The target is the ribonuclease VapC from Aquificaceae, a member of a family of toxins found in prokaryotic toxin–antitoxin systems. Its site is a largely helical surface with adjoining loops, where acidic side chains lie among aromatic and aliphatic ones. The binder is a nanobody of 124 residues, numbered sequentially along the chain, as is the target. All structures and changes in binding described here are computed, and none has been confirmed by measurement.

Target sequence: MKLLDTGVLLEFFSGSEEEVDRIDALFRDMEKQKEKLLVTEEVITEVVYFLEEVYGWEREVVGDVVSTILMDSLFSVENREVIQNAVKTYLRTRLSFMDCLKGAKAKKRKVKEVISYNRRFEKAGFRLVRP

Starting nanobody sequence: QVQLQESGGGLEQAGDSLRLSCAASGLTISYHAMGWFRQAPGKEREFVAYILAQGGTSYYTNSVKGRFTISRDNAKNTVYLQMNSLKPEDTAVYYCARISRGTRRIDESDVHYWGQGTQVTVSS

In silico complex, binder last:
Amino acid sequence: MKLLDTGVLLEFFSGSEEEVDRIDALFRDMEKQKEKLLVTEEVITEVVYFLEEVYGWEREVVGDVVSTILMDSLFSVENREVIQNAVKTYLRTRLSFMDCLKGAKAKKRKVKEVISYNRRFEKAGFRLVRP
Amino acid sequence: QVQLQESGGGLEQAGDSLRLSCAASGLTISYHAMGWFRQAPGKEREFVAYILAQGGTSYYTNSVKGRFTISRDNAKNTVYLQMNSLKPEDTAVYYCARISRGTRRIDESDVHYWGQGTQVTVSS
């Protein structure tokens, strides 16, 4: 298993034709060798940040990128179930991806209440407790 | 080497249906948004439709909305355009494309790879 870094994924989805082709060939070679690529939770959050905030991509497209990474068996995604649920909330609400991730982790632990100034957590199914 | 090969073009009558296919090689389309453009005689190449990598969301230019359906079969590395209720205004060379940007408003500058094109001619 090899660690896949943020920059490689960003170039794969948004980079030049030459970079995309080179990375695609690498991915096909990994599949032939039955190698898995570790995608950590941190890498997922960085990919979302750059696509959304730096490159200005639309939420639906950013969510599609994360879903693509989750669906391909080449990628061993850390906290896959949590990230899957975070993407679903991200596409359904106006919450940031980081807040969706917080919410998904909380729900996995059966937490129903959030202490927050952000009322949008109610759209993710939490009962808001405002300080 | 990336190749996008369109097929299924032809001569049709107004009101008929036609299905275009785009087979990709050298590119794994399941990672990328894919689309169709068209170029009518004497006009600039224009966006028709695109579909996100996971197939859950599709976007269409207004003139084809409700008549055309883009779809994908990632297992066959192929994209389709189902063209129903054809009009003479749909007469064009249709190009398959890989989309390189994450915006809803797509033009030629957002395309990295083009197919060779397939001619669709619709007579009245």

In the starting model, Tyr31 and His32 of CDR1 lie against target Phe12, and Tyr31 also meets target Asp72 and Phe75. CDR2 gathers around target Asp64, while CDR3 reaches target Glu58 and Glu60 at one end and Glu17 and Asp21 at the other. Each mutant is built on and compared with the reference, the best design up to that point, which is initially the starting nanobody.

Consider G102F, which is predicted to worsen binding. Gly102 of CDR3 forms a main-chain hydrogen bond with the backbone of target Glu58. An aromatic ring may be hard to accommodate at such close approach, but the mutant cannot be placed reliably on the target, so its contacts are unknown. The edit is dropped.

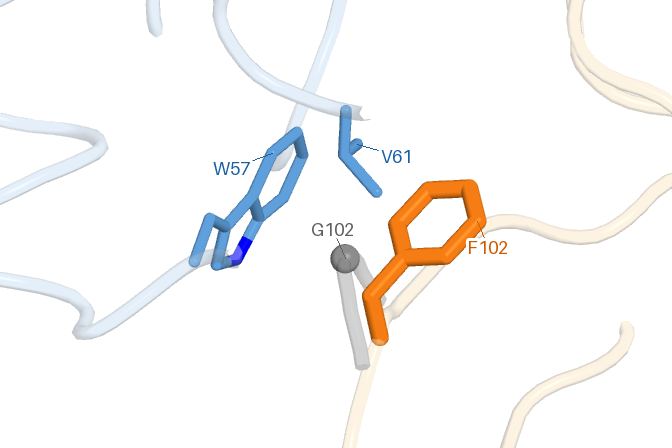
G102F beside target Trp57 and Val61, with the old side chain in gray, the new one in orange and target residues in blue. Each close-up shows one of several predicted models, with close polar atoms joined by dashes; the text counts only contacts that most of the models share.

With T28P and G102K, the binder is expected to bind about as tightly as the reference. In CDR1, Pro28 loses the threonine's hydrogen bond to target Asp24 and only grazes Arg28. Lys102 exchanges the backbone bond to target Glu58 for contact with Trp57 and Val61. Elsewhere, binder Arg98 gains a salt bridge to target Asp21, while binder Arg104 loses one to Glu60. Gains and losses plausibly cancel, and the reference stands.

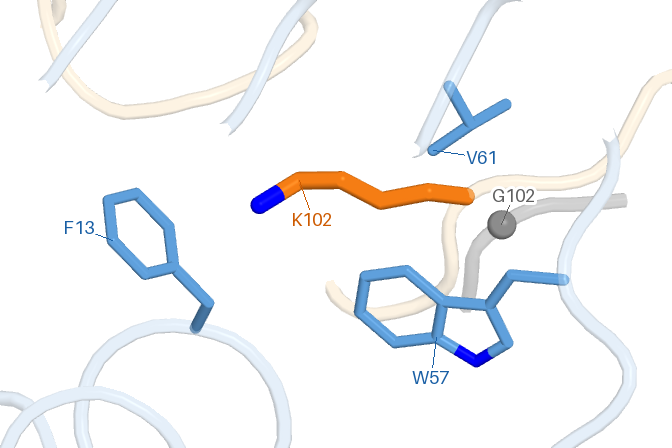
G102K with target Phe13, Trp57 and Val61.

With L52A and G102V in place, predicted binding falls sharply. In the reference, Leu52 of CDR2 rests against target Glu60, Val61 and Asp64, and Gly102 bonds to target Glu58. The mutant has no dependable pose, and this pair alone cannot show which edit does the damage. The mutant is discarded.

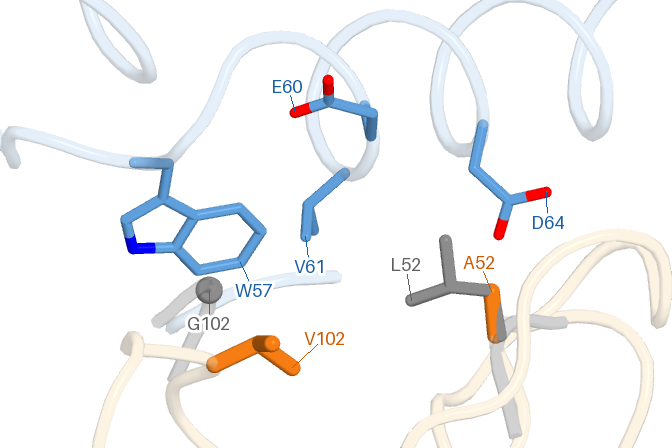
L52A and G102V with target Trp57, Glu60, Val61 and Asp64.

The thing to know about T103F is that it greatly weakens the modelled interaction. Thr103 of CDR3 only brushes target Glu58, so little direct contact is at stake. The ring may crowd the adjacent target loop or disturb CDR3, although the placement is too uncertain to tell. Threonine stays.

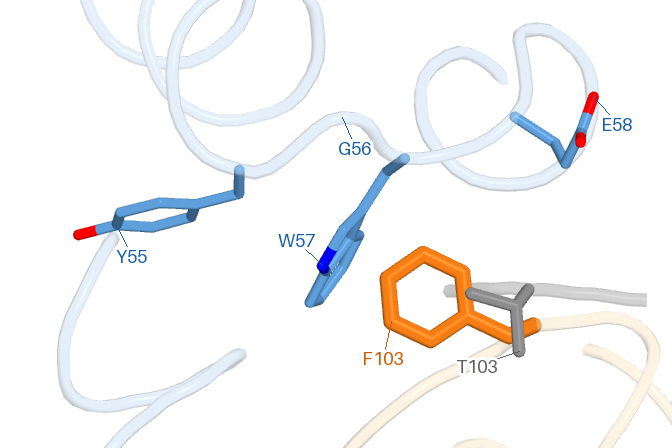
T103F with target Tyr55, Gly56, Trp57 and Glu58.

If Y31N goes ahead, the reference is predicted to be by far the better binder. Tyr31 lays its ring against target Phe12 and Phe75 and hydrogen-bonds to Asp72. Asparagine is shorter and has no ring, so it probably cannot serve both roles. No reliable complex emerges, and tyrosine is retained.

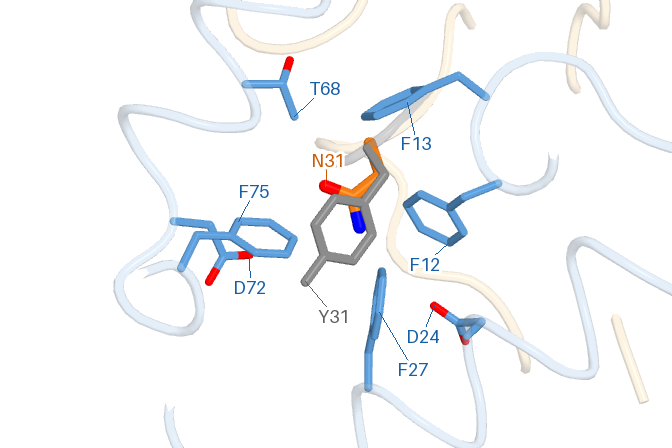
Y31N, laid onto the reference pose, with target Phe12, Asp72 and Phe75 among the surrounding residues.

Consider S30P with S100N, a pair that is expected to worsen binding. Ser30 of CDR1 skims target Thr68, and Ser100 of CDR3 skims target Phe13, Ser14 and Trp57. These faint contacts do not explain the loss, and the mutant's position is unresolved. Proline could restrict CDR1, but its effect is not isolated. Neither edit is kept.

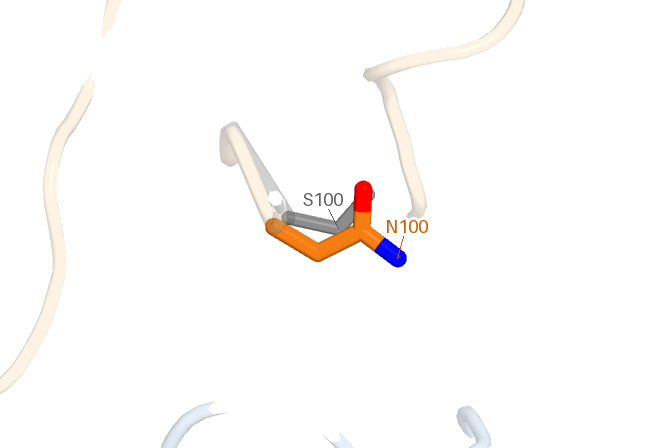
S100N, with no target residue near enough to be drawn.

With L52A and R104G, the binder is expected to bind more tightly. Ala52 retains contact with target Asp64 but releases Glu60 and Val61. In CDR3, Gly104 gives up the arginine's salt bridge to target Glu60 and merely grazes Glu58. Meanwhile, binder Tyr50 gains contact with target Val61, and binder Tyr59 with Glu58 and Val61. Removing bulk may let these tyrosines settle against the target, though neither edit can be credited alone. This mutant becomes the reference.

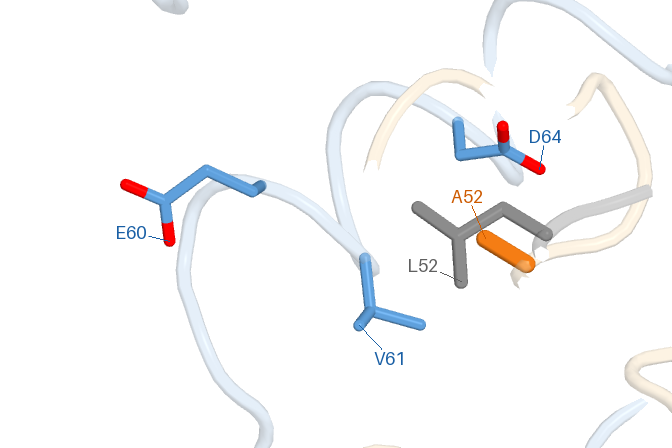
L52A with target Glu60, Val61 and Asp64.

With I99L and G102V in place, computed binding falls steeply. Ile99 of CDR3 has no persistent contact with the target, so any effect of leucine is probably on the loop itself. Valine again replaces the glycine that bonds to target Glu58. The mutant lacks a trustworthy pose and is set aside.

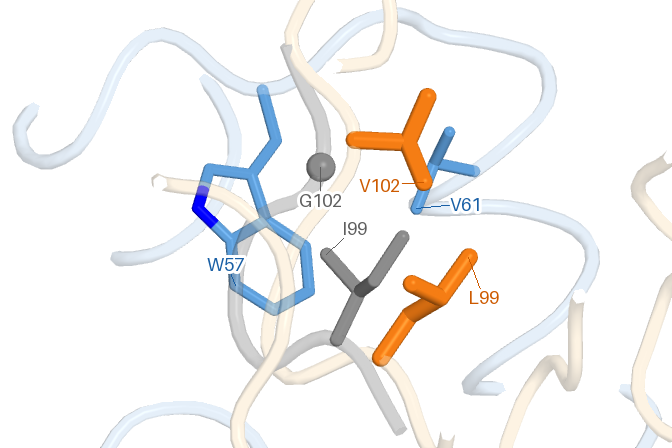
I99L and G102V with target Trp57 and Val61.

The thing to know about G26D with G56I is that the pair strengthens the predicted interaction. In CDR1, a glancing contact with target Arg28 becomes a hydrogen bond from the backbone of Asp26. In CDR2, Ile56 preserves the glycine's backbone bond to target Asp64 and adds side-chain contact with Asp64 and Leu91. A branched hydrocarbon suits the exposed leucine, although either edit could contribute. Both enter the reference.

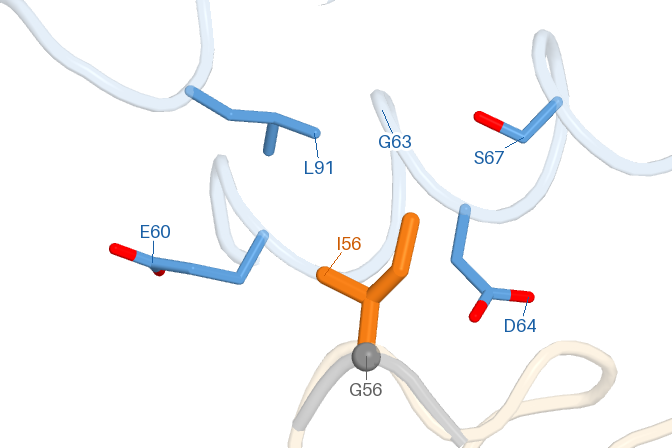
G56I with target Glu60, Gly63, Asp64, Ser67 and Leu91.

If I56G and G102V go ahead, the reference is expected to remain much the better binder. Reverting position 56 removes the side chain that reaches target Leu91, and valine alters the point where CDR3 meets the backbone of target Glu58. The resulting complex is too uncertain for new contacts to be assigned, and the mutant is rejected.

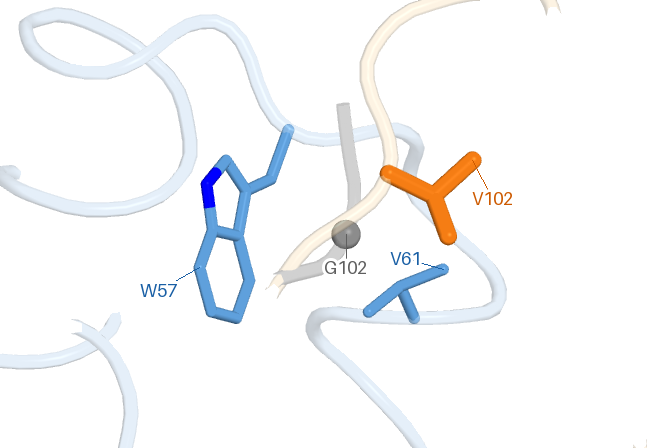
G102V with target Trp57 and Val61.

Consider G102V alone, which is predicted to worsen binding. The backbone bond to target Glu58 disappears, and Val102 makes only slight contact with Trp57 and Val61. Binder Tyr31 regains target Phe75, apparently without compensating. Unlike the flexible lysine tried earlier, valine seems to offer little in exchange for the bond. The loss is milder than with I56G added, which suggests that Ile56 is useful. Gly102 stays.

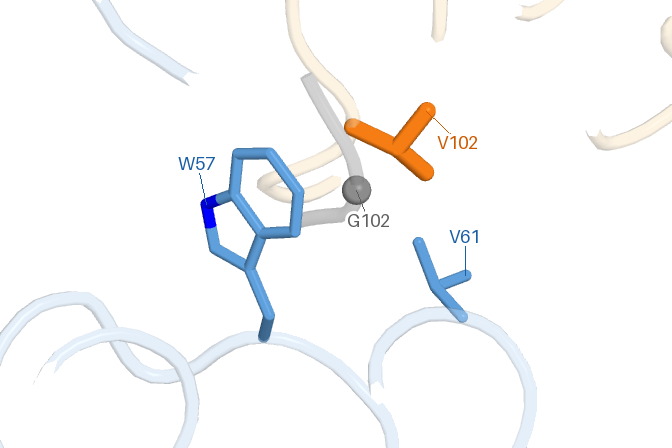
G102V as a single edit, with target Trp57 and Val61.

With Q54I and S100N, the binder is expected to bind far less tightly. Gln54 of CDR2 hydrogen-bonds to target Asp64 through its backbone and also bonds to Thr68. Ile54 lies against target Ser67, Thr68 and Met71 but makes neither bond. Asn100 gains a hydrogen bond to the backbone of target Gly15. The lost polar contacts are a plausible cause, but S100N appears in both this and an earlier weakened mutant and may share the blame. Neither is kept.

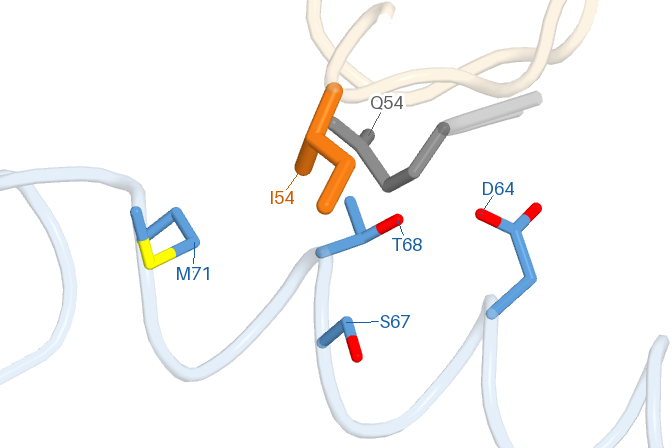
Q54I with target Asp64, Ser67, Thr68 and Met71.

With A52S and G55F in place, predicted binding falls. Ser52 adds a hydrogen bond to target Asp64, and Phe55 maintains the glycine's backbone bond to the same residue, while its ring finds no partner. The contacts do not account for the decline. Burying a hydroxyl or replacing a flexible glycine in CDR2 could carry a cost. The reference is unchanged.

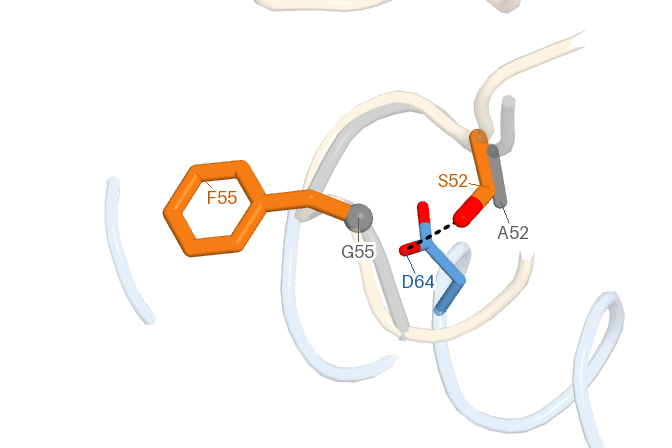
A52S and G55F with target Asp64.

The thing to know about Y113S is that it leaves the modelled interaction about the same. Tyr113, at the end of CDR3, touches and hydrogen-bonds to target Asp21, whereas Ser113 only brushes Glu17. The tyrosine's contacts therefore seem to add little, perhaps because water competes for them. With no gain, the edit is not adopted.

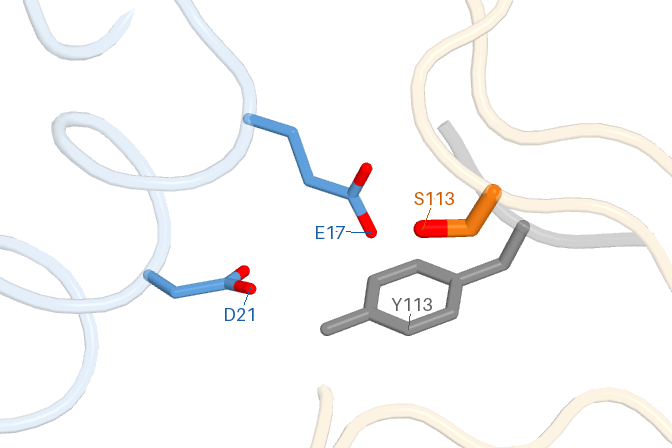
Y113S with target Glu17 and Asp21.

If I56G and T57Y go ahead, the reference is predicted to be the far stronger binder. Gly56 loses contact with target Leu91 and its backbone bond to Asp64. Tyr57 extends the threonine's contact with target Glu60 to Val61, but binder Tyr59 loses Val61, and binder Gly55 loses its bond to Asp64. The CDR2 grip appears to loosen, consistent with a role for Ile56, though the larger Tyr57 may also displace the loop. Both edits are dropped.

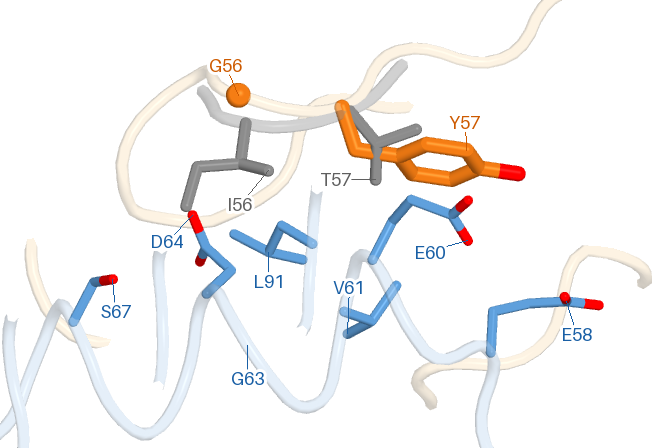
I56G and T57Y with target Glu60, Val61, Asp64 and Leu91 among the nearby residues.

Consider Y31H, which is expected to worsen binding greatly. Like Tyr31 in this reference, His31 lies against target Phe12 and Asp72 and hydrogen-bonds to target Glu31 and Asp72. The unchanged partners leave the loss unexplained. Taken with Y31N, the result suggests that this site prefers the larger, less polar ring of tyrosine, which is retained.

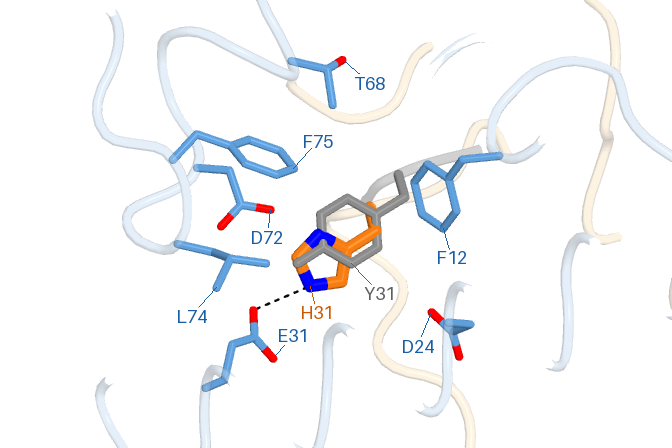
Y31H with target Phe12, Glu31, Asp72 and Phe75 among the surrounding residues.

With V111A, the binder is expected to bind far more tightly. Neither valine nor alanine at this CDR3 position makes lasting contact with the target, so the effect is presumably indirect. Binder Arg98 trades its salt bridge to target Asp21 for a hydrogen bond to the backbone of Gly15, and takes over contact with Val20 from binder His112. Binder Tyr31 gains target Phe75 and loses its bond to Glu31. The smaller side chain may let CDR3 seat differently. This mutant becomes the reference.

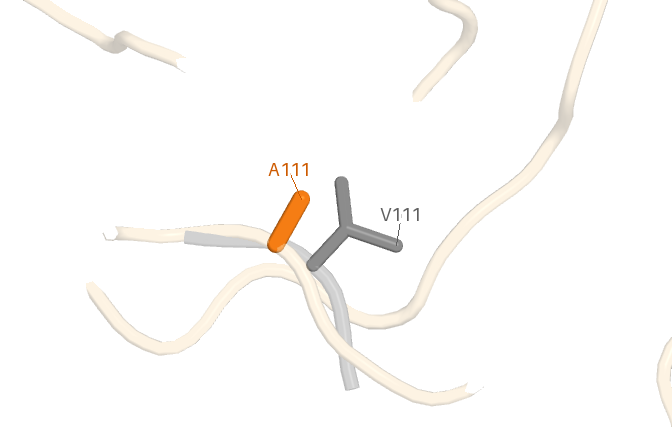
V111A, with no target residue near enough to be drawn.

With S100W and T103N in place, computed binding falls sharply. Trp100 touches target Ser14, as serine does, and gains no partner for its bulk. Asn103 replaces the threonine's firm contact with target Trp57 with faint contacts from Tyr55 to Glu58. A new bond from binder Arg98 to the backbone of target Phe12 evidently does not compensate. Either edit could be responsible, and neither is kept.

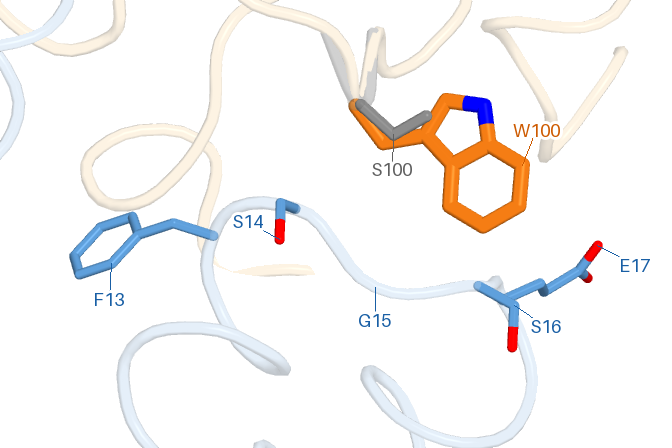
S100W with target Phe13, Ser14, Gly15, Ser16 and Glu17.

The best design overall carries G26D, L52A, G56I, R104G and V111A. It is predicted to bind far better than the starting nanobody, and its interface is modelled with confidence.

Final nanobody sequence: QVQLQESGGGLEQAGDSLRLSCAASDLTISYHAMGWFRQAPGKEREFVAYIAAQGITSYYTNSVKGRFTISRDNAKNTVYLQMNSLKPEDTAVYYCARISRGTGRIDESDAHYWGQGTQVTVSS

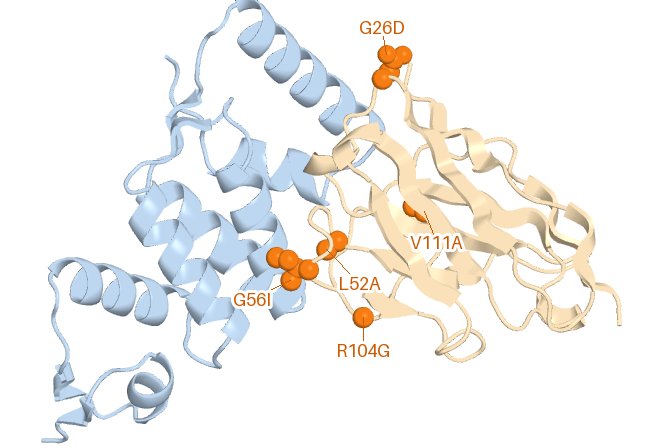
The final complex, with the target in pale blue, the binder in pale orange and side chains that differ from the start as orange spheres.

The predictions favor a binder that holds this target with all three loops. In CDR1, position 31 calls for tyrosine, whose ring meets target Phe12 and Phe75 while it hydrogen-bonds to Asp72; asparagine and histidine are both poor substitutes. In CDR2, the backbone of residues 53 to 56 surrounds target Asp64 with hydrogen bonds. The favored arrangement has a small alanine at 52, a polar glutamine at 54 for target Thr68, glycine at 55 and a hydrophobic isoleucine at 56 for target Leu91, with binder Tyr50 and Tyr59 covering target Val61. Most of this CDR2 evidence comes from paired edits.

In CDR3, the predictions favor compact residues: Ser100 against target Ser14, Gly102 against the backbone of target Glu58, Thr103 against target Trp57, and alanine at 111, away from the target. They argue against phenylalanine or valine at 102, phenylalanine at 103 and a return to glycine at 56, although lysine at 102 is tolerated in one pairing. Despite the acidic surface, salt bridges to target Glu60 and Asp21 appear dispensable, as does the side chain of binder Tyr113. Preserving the backbone hydrogen bonds and the close fit of the loops appears to matter more than adding charge or bulk.